# Fitting a nanobody to a halobacterial HTH domain protein

The nanobody covers a mixed surface on its target, an HTH domain-containing protein from Halobacteria: a helix with exposed hydrophobic side chains, the edge of a strand, and a nearby cluster of charges. All structures and binding outcomes here are computed, and none is measured.

Target sequence: MGEDCDVETVGSVLEDAVARSILVHARTESLSASALAERCDVSTVTIYRRLETLREHDLVVASTVPERDGNHYKAYRTNVRRLTVSLTEEGFELEIERKDTPADRFTTLIEEM

Starting nanobody: QVQLVETGGGLVQPGGSLRLSCTASGFTYDDHDSNWVRQAPGKGLEWLSGITRSSNSKSYADSVKGRFTISRDNAKNTLYLQMNSLQPDDTAVYFCARLLVYLIDGRLTYEPYWGQGTQVTVSS

A model of the two together, with the target as the first chain:
């Protein structure tokens, strides 16, 4: 049962031009919030607001980029490959095909041990 | 120092239910997805379920979907796994786990934290 993300939430993401722009620009590389703000031509405040929603639904993955001087920053990468909305007798149904699932993350971890 | 402690395991008959708890200490509450994994005797680790920090997104392995429910109480720093319709094949040590995510050389790298686990035995 998909309690992961509902059709209404995905609909609001797809309606939002900034959210779509984030998903497109971070499709193949991980970008900082400031890089996303520059690429999307919006303020960093706007980027963070959209990233919060995208992260909460695992549509974007946040990662820590460690630097040698002990400083760290966050980078973001799109985690959606495909969204499918179907109309059935039960109503609208959403399927999210993610690039990386929690199961995948744990499989990767075990193989790297 | 981060510590995760699982409780709630025990012996239960087939068809029974258990609720596992995982209490975190030293945890910064906004940084990690939380997960349940298990290890059956003589087998490797099996991921079961995950939940985002706000509880807006939950996921389940096919083997437990419909029978197990993940939830969390951020005020108590506690993660839960409600397990229903338990069968002998569910016998395992159950761990809660959190993953730190790093980007190193263009790759996502995961660093896990987990506790000592809690034994669940399903037997008649």
């Amino acid at each position: 049962m998909g309690e992961d993300c509902d059709v209404e939430t995905v609909g609001s993401v797809l309606e939002d031009a900034v959210a779509r722009s984030i998903l497109v620009h971070a499709r193949t590389e991980s970008l900082s919030a400031s890089a996303l703000a520059e690429r999307c031509d919006v303020s960093t405040v706007t980027i963070y607001r959209r990233l919060e929603t995208l992260r909460e639904h695992d549509l974007v993955v946040a990662s820590t980029v460690p630097e040698r001087d002990g400083n760290h920053y966050k980078a973001y990468r799109t985690n959606v490959r495909r969204l499918t909305v179907s109309l059935t007798e039960e109503g609208f149904e959403l399927e999210i095909e993610r690039k990386d699932t929690p199961a995948d993350r744990f499989t990767t971890l075990i193989e790297e041990m | 120092q981060v510590q995760l402690v699982e409780t709630g395991g025990g012996l239960v008959q087939p068809g029974g239910s258990l609720r596992l708890s995982c209490t975190a200490s030293g945890f910064t509450y906004d940084d990690h997805d939380s997960n349940w994994v298990r290890q059956a005797p003589g087998k490797g680790l099996e991921w079961l379920s995950g939940i985002t920090r706000s509880s807006n997104s939950k996921s389940y392995a096919d083997s437990v979907k419909g029978r197990f429910t993940i939830s969390r109480d951020n005020a108590k720093n506690t993660l839960y796994l409600q397990m229903n319709s338990l069968q002998p094949d569910d016998t395992a040590v159950y761990f809660c786990a959190r993953l730190l995510v790093y980007l190193i050389d263009g790759r996502l790298t995961y660093e896990p934290y987990w506790g000592q686990g809690t034994q669940v035995t399903v037997s008649s």

Numbering runs sequentially along each chain, without an antibody scheme. Residues belong to the binder unless marked as the target's. Each trial edits the parent sequence, meaning the best design so far, and is compared with it.

## Trial 1: L103->F and Y110->P

In CDR3, L103 pairs backbones with target T64 and touches target V65. Y110 hydrogen-bonds to target D100 and lies against target R105 and T108. What do phenylalanine and proline do here?

Result: The pair is predicted to diminish binding sharply, and no reliable pose emerges. Proline removes the tyrosine's ring and hydroxyl and may distort the loop, but neither edit is tested alone.

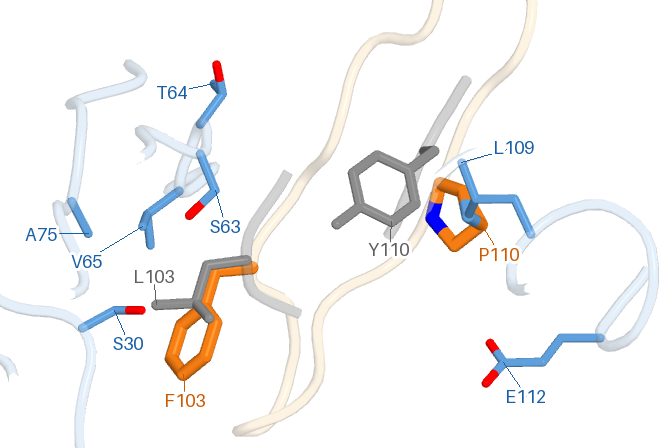
L103->F and Y110->P near target T64, V65 and L109, with old side chains gray, new ones orange and target residues blue. Only one of the repeated predictions is pictured each time, with dashes for its possible hydrogen bonds; the text follows the consensus of the predictions, so the two can differ.

## Trial 2: P112->F

P112, late in CDR3, rests on target L109. How does an aromatic ring fare in its place?

Result: The variant ranks far lower. F112 reaches target F106 and L109, but N35 and L45 lose their helix contacts, and R53 its salt bridge to target E52. The ring probably crowds the interface.

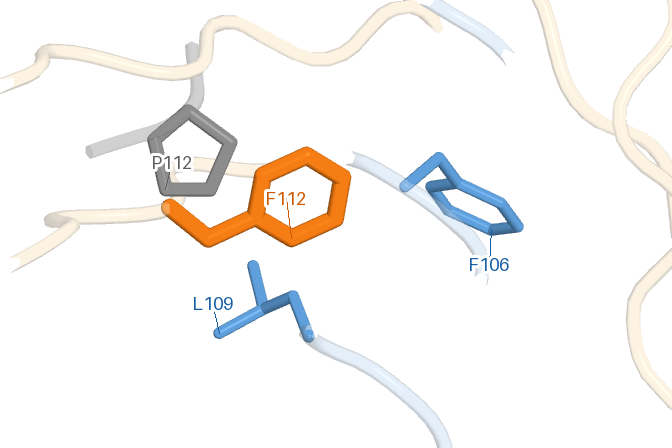
P112->F beside target F106 and L109.

## Trial 3: N35->Y

N35 of CDR1 sits against target F106. What happens with tyrosine here?

Result: The predicted effect is negative. Y35 touches target F106 and P102 and hydrogen-bonds to the latter's backbone, while framework L45 loses target I110. Extra bulk may disturb how the helix sits.

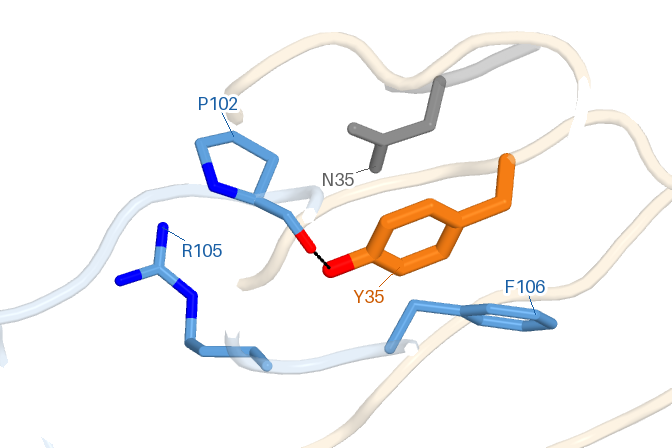
N35->Y with target P102, R105 and F106.

## Trial 4: L99->F

L99 in CDR3 lies against target R105 and F106. Does phenylalanine change the ranking?

Result: The ranking is about the same. F99 meets target F106 and L109, while N35, R53 and A97 lose contacts. A larger hydrophobic group seems tolerated, but the parent sequence keeps leucine.

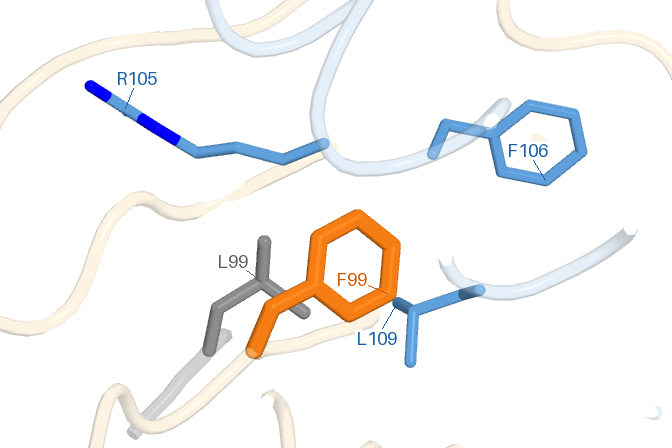
L99->F among target R105, F106 and L109.

## Trial 5: Y102->F

Y102 in CDR3 leans on target T64. Does removing its hydroxyl matter?

Result: Predicted binding is essentially unchanged, and tyrosine stays. F102 still touches target T64, so the hydroxyl appears dispensable.

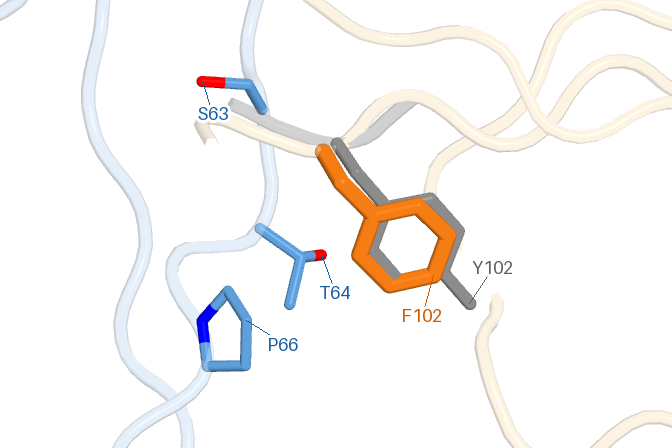
Y102->F near target S63, T64 and P66.

## Trial 6: S57->L

S57 in CDR2 only grazes target E56, H57 and D58. What does leucine do there?

Result: The edit is predicted to boost binding and joins the parent sequence. L57 settles against target D4 and H57, and R53 gains a backbone hydrogen bond to target E56. Leucine plausibly fills space that serine leaves open.

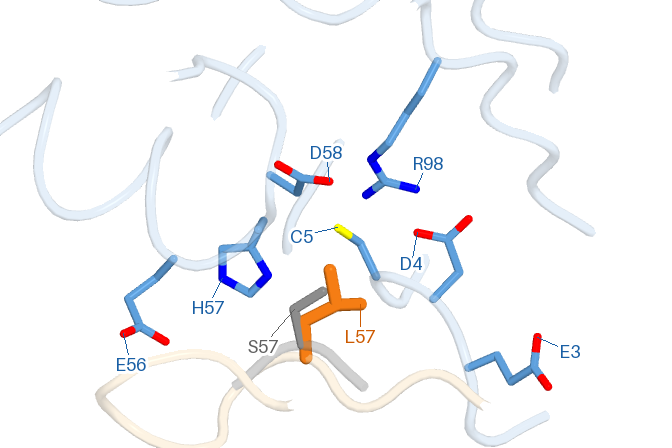
S57->L with target D4, E56, H57 and D58.

## Trial 7: S54->D and L57->Q

In CDR2, S54 hydrogen-bonds to target E56, and L57 touches target D4 and H57. How do aspartate and glutamine compare?

Result: The variant is predicted to bind far more weakly and has no dependable pose. Aspartate may repel target E56 and D58, and glutamine may sacrifice leucine's packing; their shares cannot be separated.

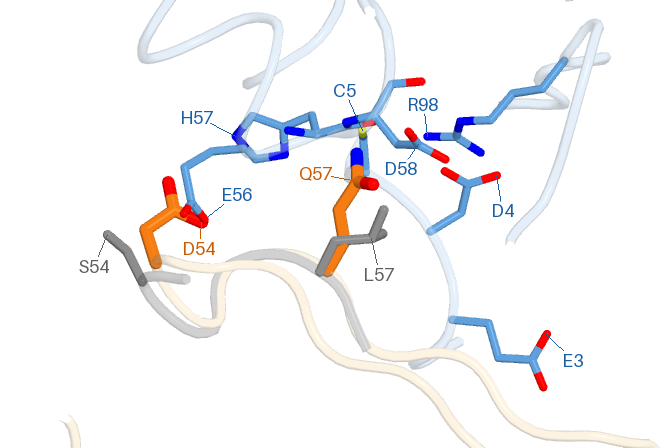
S54->D and L57->Q laid onto the earlier design's pose, near target D4, E56, H57 and D58.

## Trial 8: D31->T

D31 in CDR1, salt-bridged to target K74 at the start, only brushes target R55 in the current parent. What follows from threonine?

Result: This design ranks lower. T31 has no stable contact, and T52 and R53 lose hydrogen bonds to target E56. Losing a negative charge near basic residues might contribute, though the local contacts explain little.

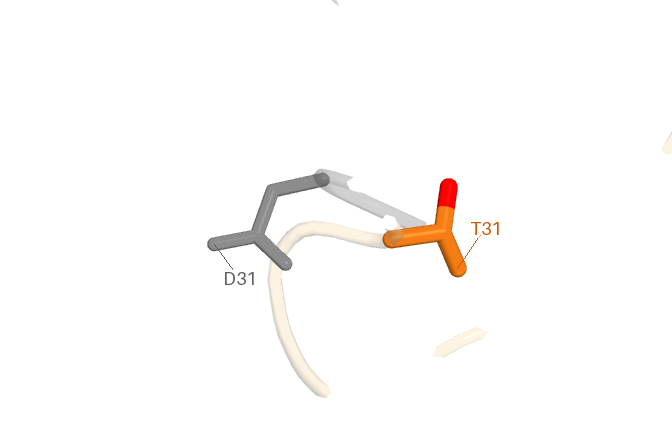
D31->T, with the old binder laid onto the new pose and no target residue close enough to draw.

## Trial 9: L57->F and L103->R

L57 contacts target D4 and H57, while L103 touches target S30 and V65 and pairs backbones with target T64. What do a ring and a positive charge bring?

Result: The predicted effect is strongly negative, and the pose shifts. F57 moves to target D58 and R98. R103 keeps the backbone pairing and hydrogen-bonds to target S30, but leaves target V65 and approaches target R77. Repulsion between the arginines is plausible, although F57 may also contribute.

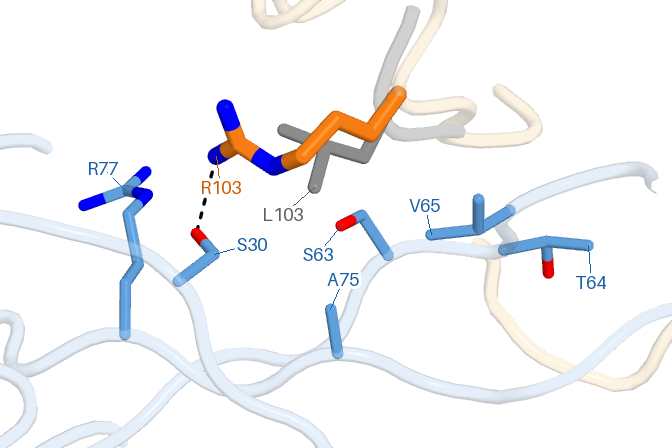
L103->R near target S30, T64, V65 and R77.

## Trial 10: L99->R

L99 still rests on target R105 and F106. How does arginine fare?

Result: The edit is predicted to diminish binding greatly. The binder shifts, and R99 loses target F106. It hydrogen-bonds to the backbone of target R105, but the neighbouring positive charges probably outweigh that bond.

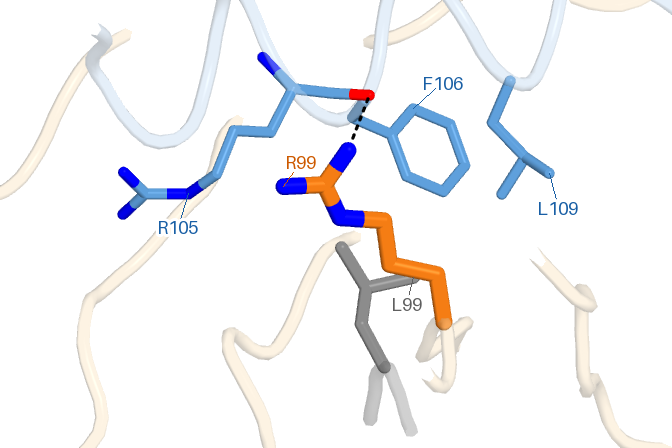
L99->R beside target R105, F106 and L109.

## Trial 11: Y102->N

Y102 lays its side chain against target T64. What if a small amide replaces the ring?

Result: The variant ranks about level and is not carried forward. N102 merely skims target S63 and T64, suggesting that this side chain contributes little.

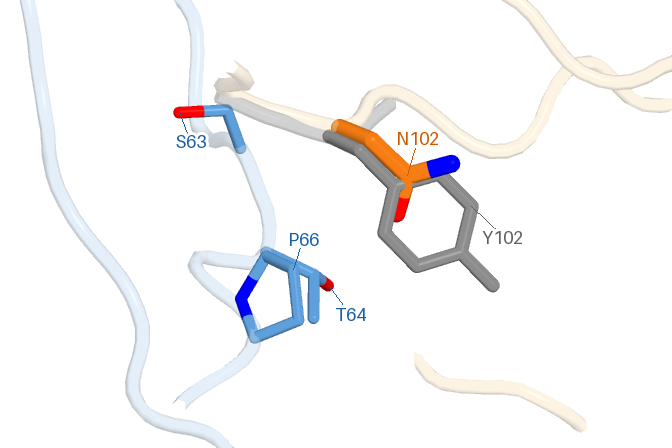
Y102->N with target S63, T64 and P66.

## Trial 12: S34->D

S34 in CDR1 has no lasting contact with the target. Does aspartate make a difference?

Result: The variant is predicted to bind more tightly and becomes the parent sequence. D34 makes no lasting contact either, but Y29, D31 and D33 gain packing on target T64, A62 and P102, respectively, while L45, W47 and T52 lose contacts. The effect may be indirect, through the shape of CDR1.

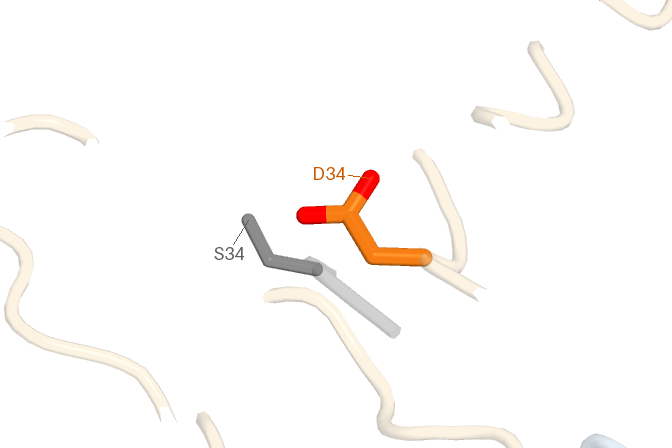
S34->D, with no target residue near enough to draw.

## Trial 13: V101->I and Y102->L

In CDR3, V101 touches target S63 and pairs backbones with target T64, while Y102 contacts target T64 and P66. What comes of isoleucine and leucine?

Result: The predicted effect is positive, and both edits enter the parent sequence. I101 keeps valine's contacts and adds target V61 and R105. L102 retains target T64, to which D31 gains hydrogen bonds. Isoleucine may fill a gap between strand and helix, but no variant isolates it.

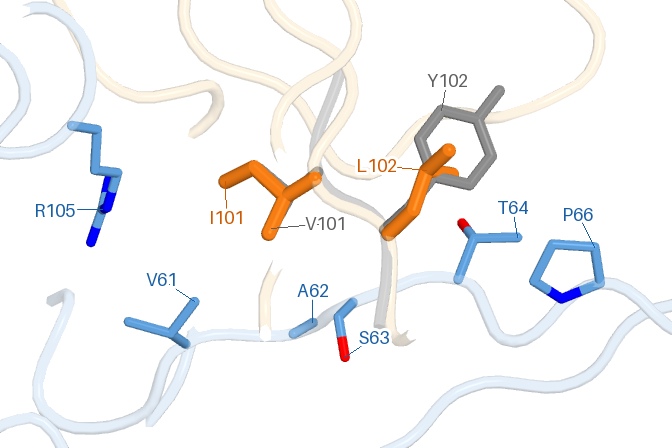
V101->I and Y102->L among target V61, S63, T64 and R105.

## Trial 14: Y29->F and D31->N

In CDR1, Y29 lies on target T64 and H72. D31 now forms salt bridges with target R55 and K74 and hydrogen-bonds to target T64. What happens without the hydroxyl and the charge?

Result: Predicted binding holds steady, and the parent sequence stands. F29 keeps the ring contacts, while N31 hydrogen-bonds to target R55, T64 and the backbone of target S63. These bonds may compensate for the salt bridges.

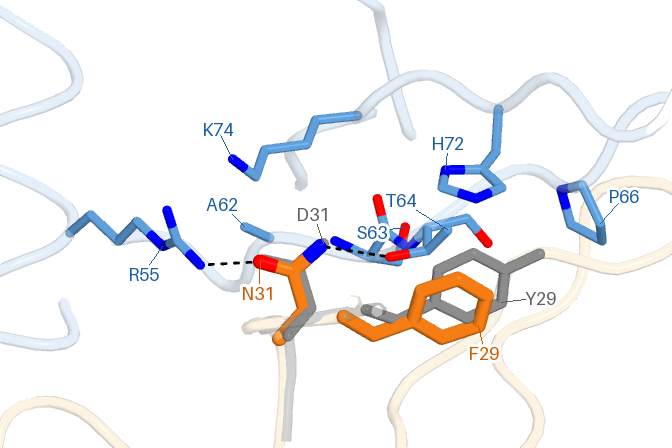
Y29->F and D31->N near target R55, T64, H72 and K74.

## Trial 15: L99->D

L99 now sits against target F106 and L109. How does a negative charge do here?

Result: The variant is predicted to bind more weakly. D99 touches the same residues, but S59 loses target A103 and I101 loses target R105. Burying a carboxylate among hydrophobic groups is probably costly.

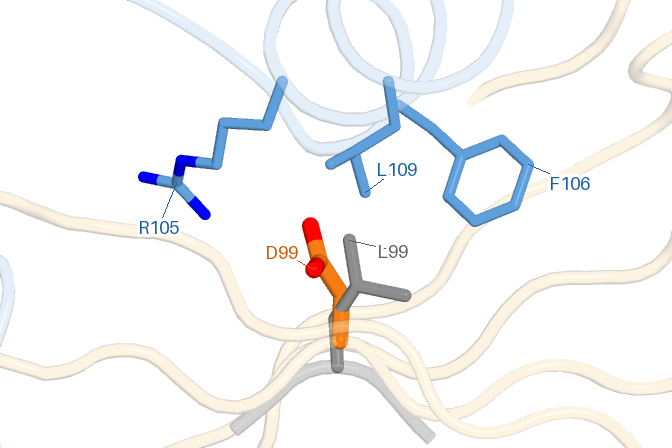
L99->D with target R105, F106 and L109.

## Trial 16: D31->M and I101->N

D31 bonds with target R55, T64 and K74, and I101 nestles against target V61, S63 and R105. What if the polar site turns hydrophobic and the hydrophobic site polar?

Result: The pair ranks lower. M31 keeps the packing but loses the salt bridges and hydrogen bonds. N101 retains the backbone pairing and bonds to the backbone of target A62, yet loses target V61 and R105. Either loss could be responsible.

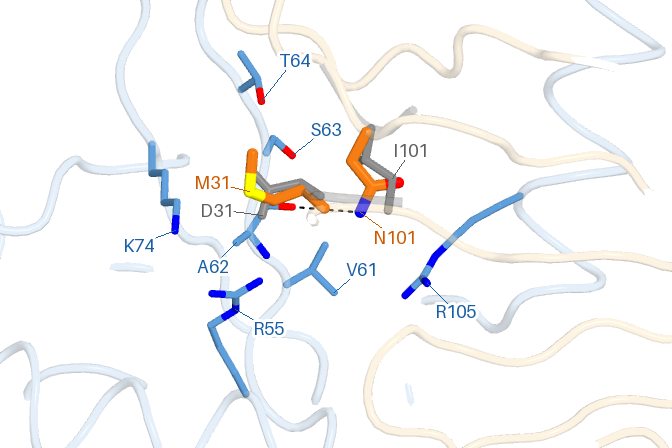
D31->M and I101->N near target R55, V61, T64, K74 and R105.

## The final design

The best design comes from trial 13 and carries S34->D, S57->L, V101->I and Y102->L. It is predicted to bind far more tightly than the start, with a confidently modelled interface.

Final sequence: QVQLVETGGGLVQPGGSLRLSCTASGFTYDDHDDNWVRQAPGKGLEWLSGITRSSNLKSYADSVKGRFTISRDNAKNTLYLQMNSLQPDDTAVYFCARLLILLIDGRLTYEPYWGQGTQVTVSS

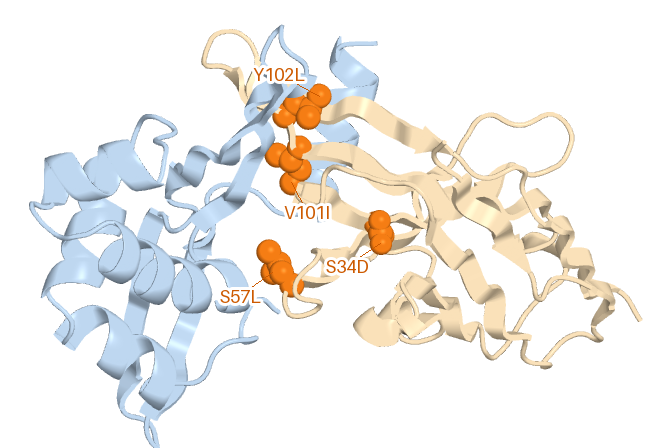
The final complex, with the target pale blue, the binder pale orange and side chains that differ from the start as orange spheres.

## What this target wants

The predictions favor a close, uncharged fit around target F106 and L109, supplied by binder N35, V37, W47, L99, P112 and W114. Position 99 accepts leucine or phenylalanine, while either charge ranks lower. The aromatic rings tried at 35 and 112 are disfavored. Beside this patch, D33 and Y110 engage target R105 and D100.

Along the strand, the favored design pairs the backbones of 101 and 103 with target T64 and puts aliphatic side chains at both. Position 102 is permissive. Position 31 appears to need a short hydrogen-bonding group, aspartate or asparagine rather than threonine, and aspartate at 34 helps without steady contact.

In CDR2, the predictions favor leucine at 57, which finally rests on target D58, R98 and P102, and retain serine at 54 beside target E56 and D58. Aspartate at 54, arginine at 103 and proline at 110 are best avoided, although each is tested only alongside another edit.